# Side-chain swaps in a nanobody against FlgD

A helical valine lay amid the modelled nanobody site on basal-body rod modification protein FlgD, a flagellar hook assembly factor, here from an Alphaproteobacteria bacterium. Every structure and every effect on binding below was computed rather than measured.

Target sequence: MEITPSTPSLANSAATGAAKTLAQDFDTFLTLLTSQLQNQDPLEPMDSSEFTNQLVQFSSVEQAIQTNKNFETLIALTSANTTSAALDYLGRQVTYAGAESNLQGAGIDWSYDLDPDAVASSIAVKDATGKVVFAADGPEDGGTHQFAWNGKDNAGTDLPDGVYSLSVSAIDKAQNPVSADIFSTGTVTGVDVTATNPVLSIGGITQPLVSIREINQDS

Starting nanobody: QVQLVETGGGLVQAGGSLRLSCAASGRSLRNFIMAWFRQAPGTEREFVALISALSIAIYADSVKGRFVISRDNDKNMAYLQMNSLKSEDTAIYYCGALRPINAEYAFDPNAYDYWGQGTQVTVSS

Numbering runs sequentially along each chain, not by an antibody scheme, and residues belong to the nanobody unless marked as the target's. The valine, target V210, initially touched I33 in CDR1, L50, S52 and I58 in CDR2, and A103 in CDR3. Each variant was built from and compared with the template, the best design up to that point.

## I101->V

The CDR3 swap I101->V was predicted to be harmless but brought no gain, so it was not kept. Isoleucine had grazed target A97 and G98, whereas the shorter valine rested against target A97. Losses elsewhere, including the hydrogen bond from S84 to target E72, may have offset the closer fit.

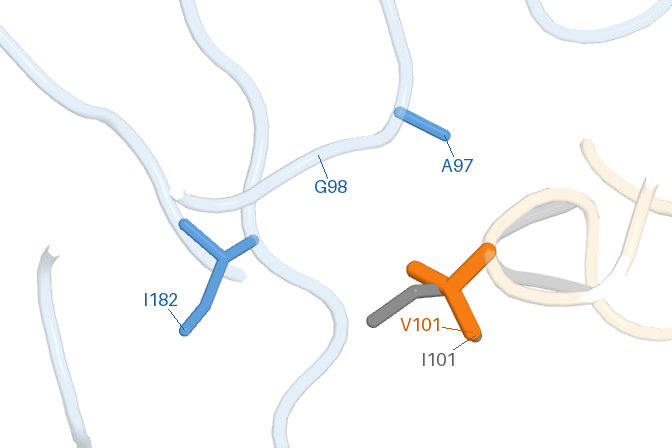
I101->V beside target A97, G98 and I182, with the old side chain in gray, the new one in orange and target residues in blue. Throughout, dashed lines are the polar contacts of just the one model drawn; some don't hold up in repeat predictions, and the text doesn't count them.

## I33->T

Predicted binding was weaker with I33->T. Isoleucine had packed against target V210, which the smaller, more polar threonine hardly reached, suggesting that this valine favors a hydrocarbon neighbor.

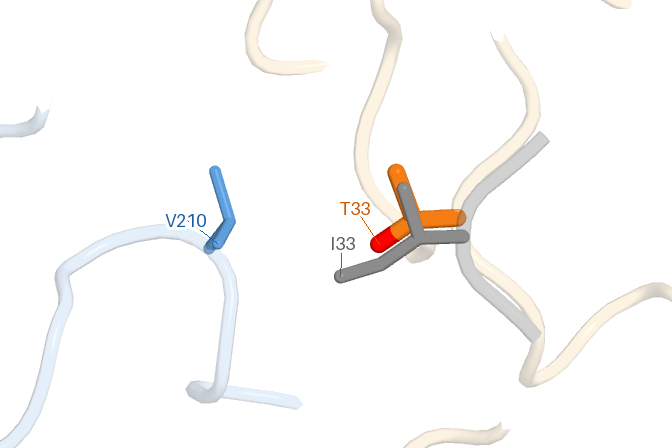
I33->T beside target V210.

## N31->S

N31->S matched the template in silico and was not adopted. This CDR1 asparagine had only brushed target D113 and R213, and serine kept just the faint contact with the arginine. The pose shifted, trading framework contacts with target E72 and I75 for packing by L54 and I101.

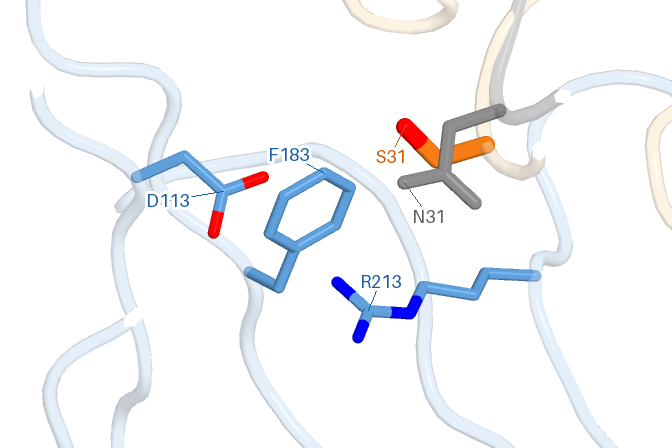
N31->S near target D113, F183 and R213.

## L50->F

L50->F was predicted to destabilize the complex. Phenylalanine still lay against target V210, but I58 lost its packing there, I56 left target Y89, and the A57 backbone lost its hydrogen bond to target T82. The larger ring probably pushed the rest of CDR2 out of position.

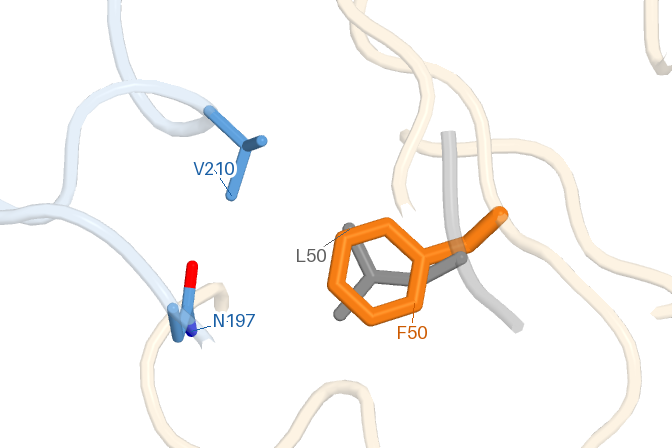
L50->F with target N197 and V210.

## R27->K + S52->T + L54->Y

The variant R27->K + S52->T + L54->Y underperformed severely in silico. In the template, R27 formed a salt bridge with target D115, S52 met target V210, and L54 nestled against target I212, R213 and I215. The variant could not be placed reliably, so crowding in CDR2 remained a conjecture, and no single swap could be blamed.

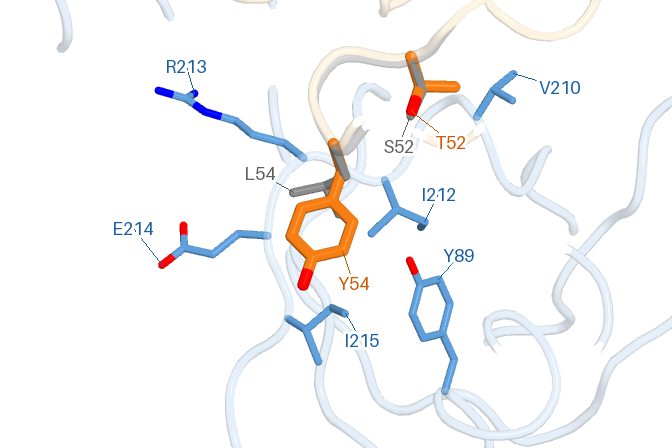
L54->Y and S52->T laid onto the template's pose, near target Y89, V210 and I212 to I215.

## N31->D + E104->G + A106->P

N31->D + E104->G + A106->P was predicted to be helpful and became the template. D31 turned a marginal contact with target R213 into a salt bridge. In CDR3, P106 leaned on target N197 where alanine had had no lasting partner, while G104, like the glutamate before it, only skimmed target N197 and P208. Charge pairing or a reshaped loop could explain the gain, but the swaps were not tested separately.

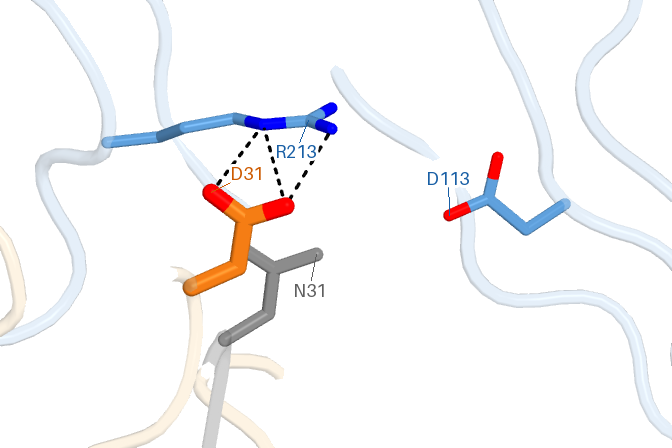
N31->D with target D113 and R213.

## D31->T + S52->L + Y59->D + A103->N

Predicted binding was far weaker after D31->T + S52->L + Y59->D + A103->N, and no dependable pose emerged. Threonine could not preserve the salt bridge to target R213, while Y59 had had no steady contact to lose. S52 and A103 had both sat against target V210, where larger replacements may not have fitted.

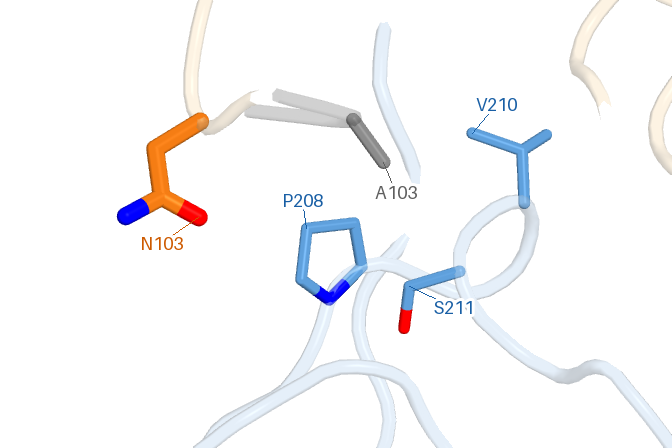
A103->N laid onto the template's pose, beside target P208, V210 and S211.

## P100->L

P100->L outperformed the template in silico and was carried forward. Proline had rested on target A97, whereas leucine reached target F183 and R213. Neighboring R99 gained packing against target D181, although I58 loosened from target V210. The longer, flexible side chain plausibly suited the aromatic ring and the arginine's hydrocarbon stem.

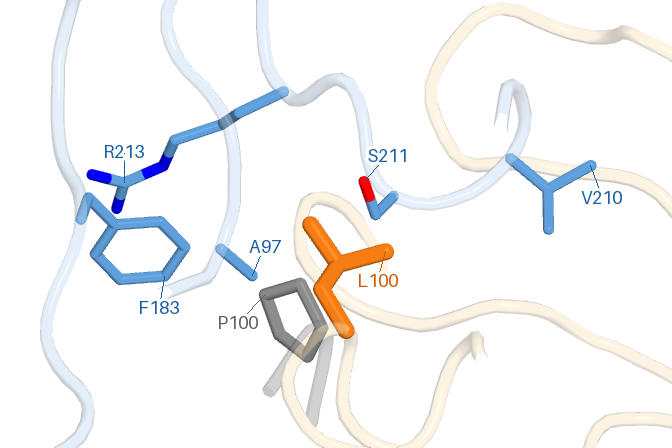
P100->L among target A97, F183, V210, S211 and R213.

## D31->Y + L100->I + I101->R

Together, D31->Y + L100->I + I101->R were predicted to be very harmful. They removed the charge paired with target R213, changed the branching of the side chain on target F183, and put a long cation where isoleucine had touched target D181. With the variant's placement uncertain, the contacts could not show which change mattered.

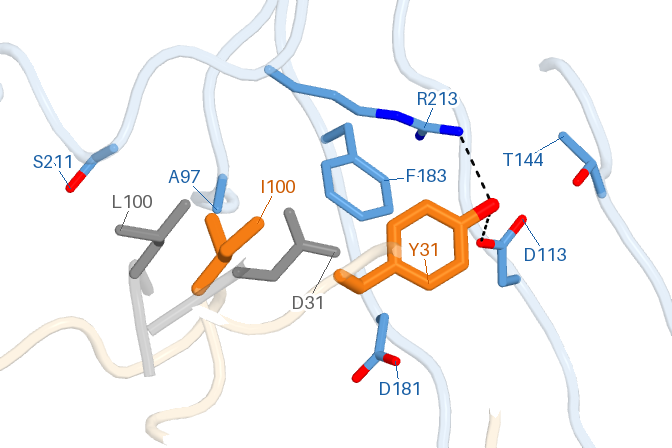
L100->I and D31->Y amid target residues including A97, D113, F183 and R213.

## P106->Y

The P106->Y variant underperformed in silico. Tyrosine kept proline's contact with target N197, but A103 lost its backbone hydrogen bond to that residue and its packing against target P208. Proline's compact, rigid ring may have supported this stretch of CDR3 better.

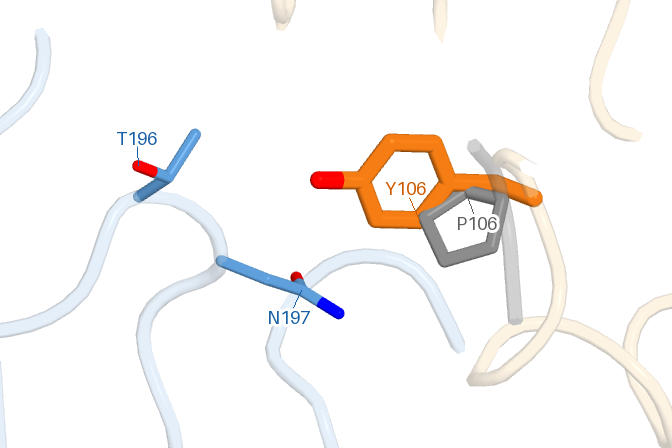
P106->Y beside target T196 and N197.

## L50->I + S55->Q + I58->V

L50->I + S55->Q + I58->V was predicted to destabilize the complex greatly. The pose moved, and Q55 lacked the backbone hydrogen bond that serine had made to target N81. V58 settled on target T196, previously only a light contact, while position 50 stayed at the fringe of target V210. These modest changes did not fully explain so large a loss.

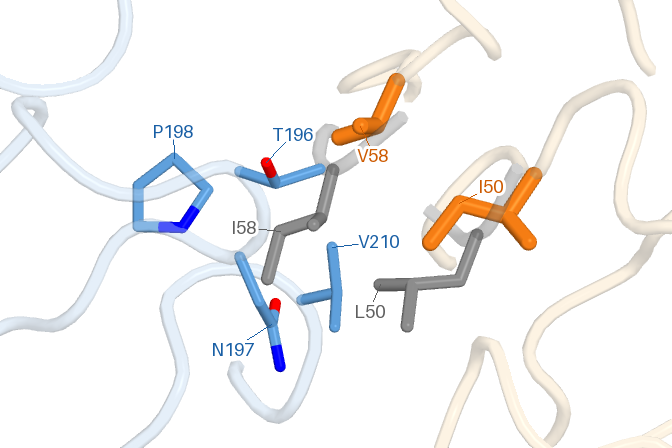
I58->V and L50->I with target T196, N197, P198 and V210.

## F32->W + A53->P + Y59->F + I101->V

With F32->W + A53->P + Y59->F + I101->V, predicted binding was stronger, and this variant became the template. Position 32 still had no steady partner, P53 only grazed the target, F59 gave up tyrosine's contact with target T78, and V101 maintained the packing against target D181. The benefit may have been indirect, since I56 and I58 closed onto target V210. D31 now packed against target R213 without a salt bridge. No individual swap could be credited.

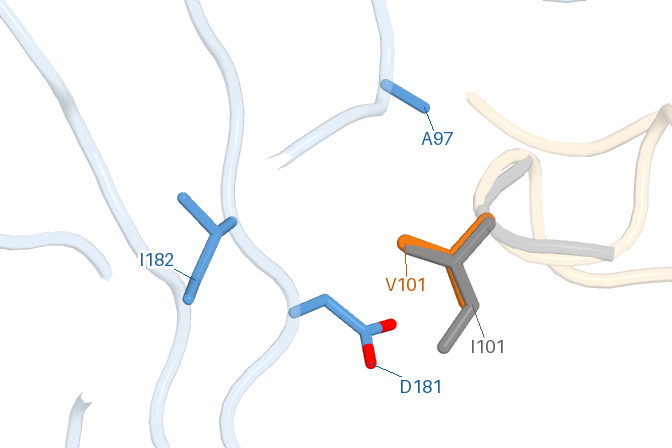
I101->V near target A97, D181 and I182.

## S52->R + P53->M + L54->F + V101->I

S52->R + P53->M + L54->F + V101->I underperformed by a wide margin in silico and gave no trustworthy pose. Isoleucine had been tolerated at position 101 earlier, so the likelier cause was added bulk in CDR2, where S52 had abutted target V210 and L54 had fitted along target I212 to I215.

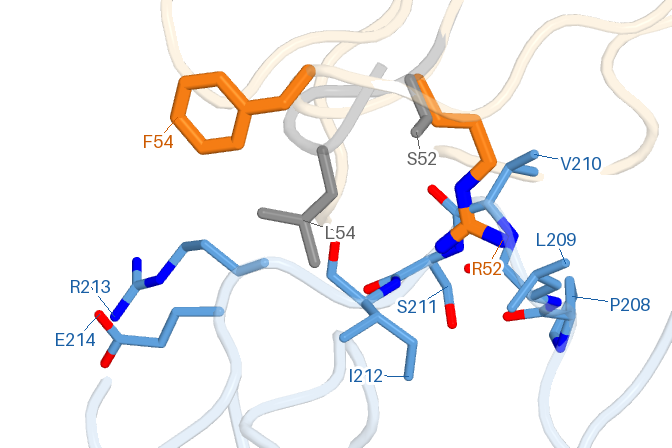
L54->F and S52->R laid onto the template's pose, along target P208 to E214.

## I56->V

I56->V left predicted binding about the same, and the template stood. Valine preserved isoleucine's contacts with target T82, L209 and V210, suggesting that the extra carbon was dispensable.

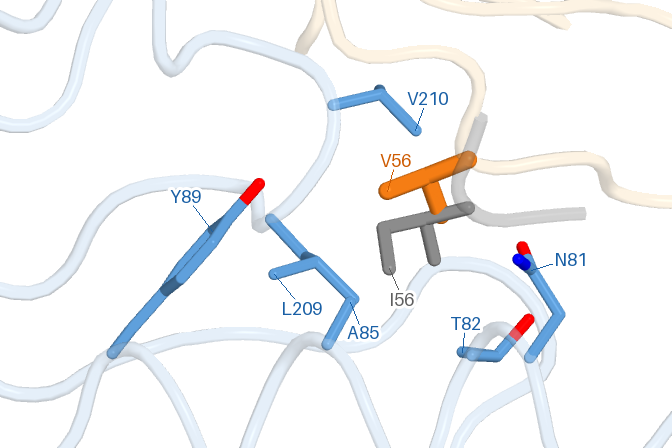
I56->V among target N81, T82, A85, Y89, L209 and V210.

## The final design and the site's preferences

The best design carried N31->D + F32->W + A53->P + Y59->F + P100->L + I101->V + E104->G + A106->P, and it far outperformed the starting nanobody in silico.

Final sequence: QVQLVETGGGLVQAGGSLRLSCAASGRSLRDWIMAWFRQAPGTEREFVALISPLSIAIFADSVKGRFVISRDNDKNMAYLQMNSLKSEDTAIYYCGALRLVNAGYPFDPNAYDYWGQGTQVTVSS

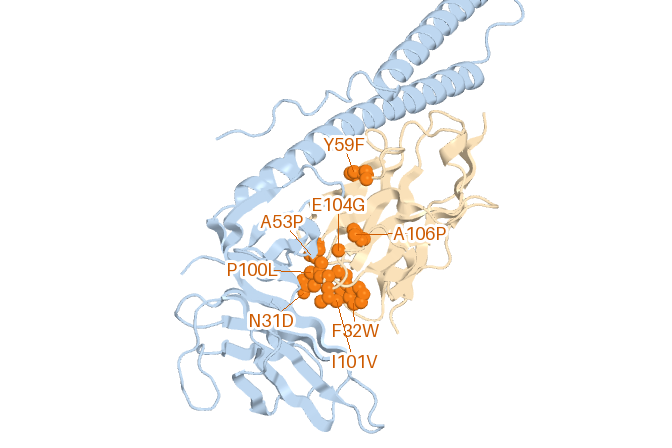
The final complex, with FlgD in pale blue, the nanobody in pale orange and side chains that differ from the start as orange spheres.

The predictions favored a snug, mostly aliphatic enclosure of target V210: isoleucine at 33 and 58, isoleucine or valine at 56, and small residues at 52 and 103, with L54 along target I212 to I215. In CDR3, they preferred leucine to proline at 100, near target R213, and proline to tyrosine at 106, against target N197. Either isoleucine or valine served at 101.

Around this core, the final model paired R27 with target D115 and R99 with target D181, kept D31 against target R213, and set the framework against target N68, F71, E72 and I75, though none of these contacts was tested in isolation. The predictions argued against a small polar residue at 33 and an aromatic ring at 50. Less certainly, because the evidence came from combined swaps, they also disfavored added bulk at 52, 54 and 103.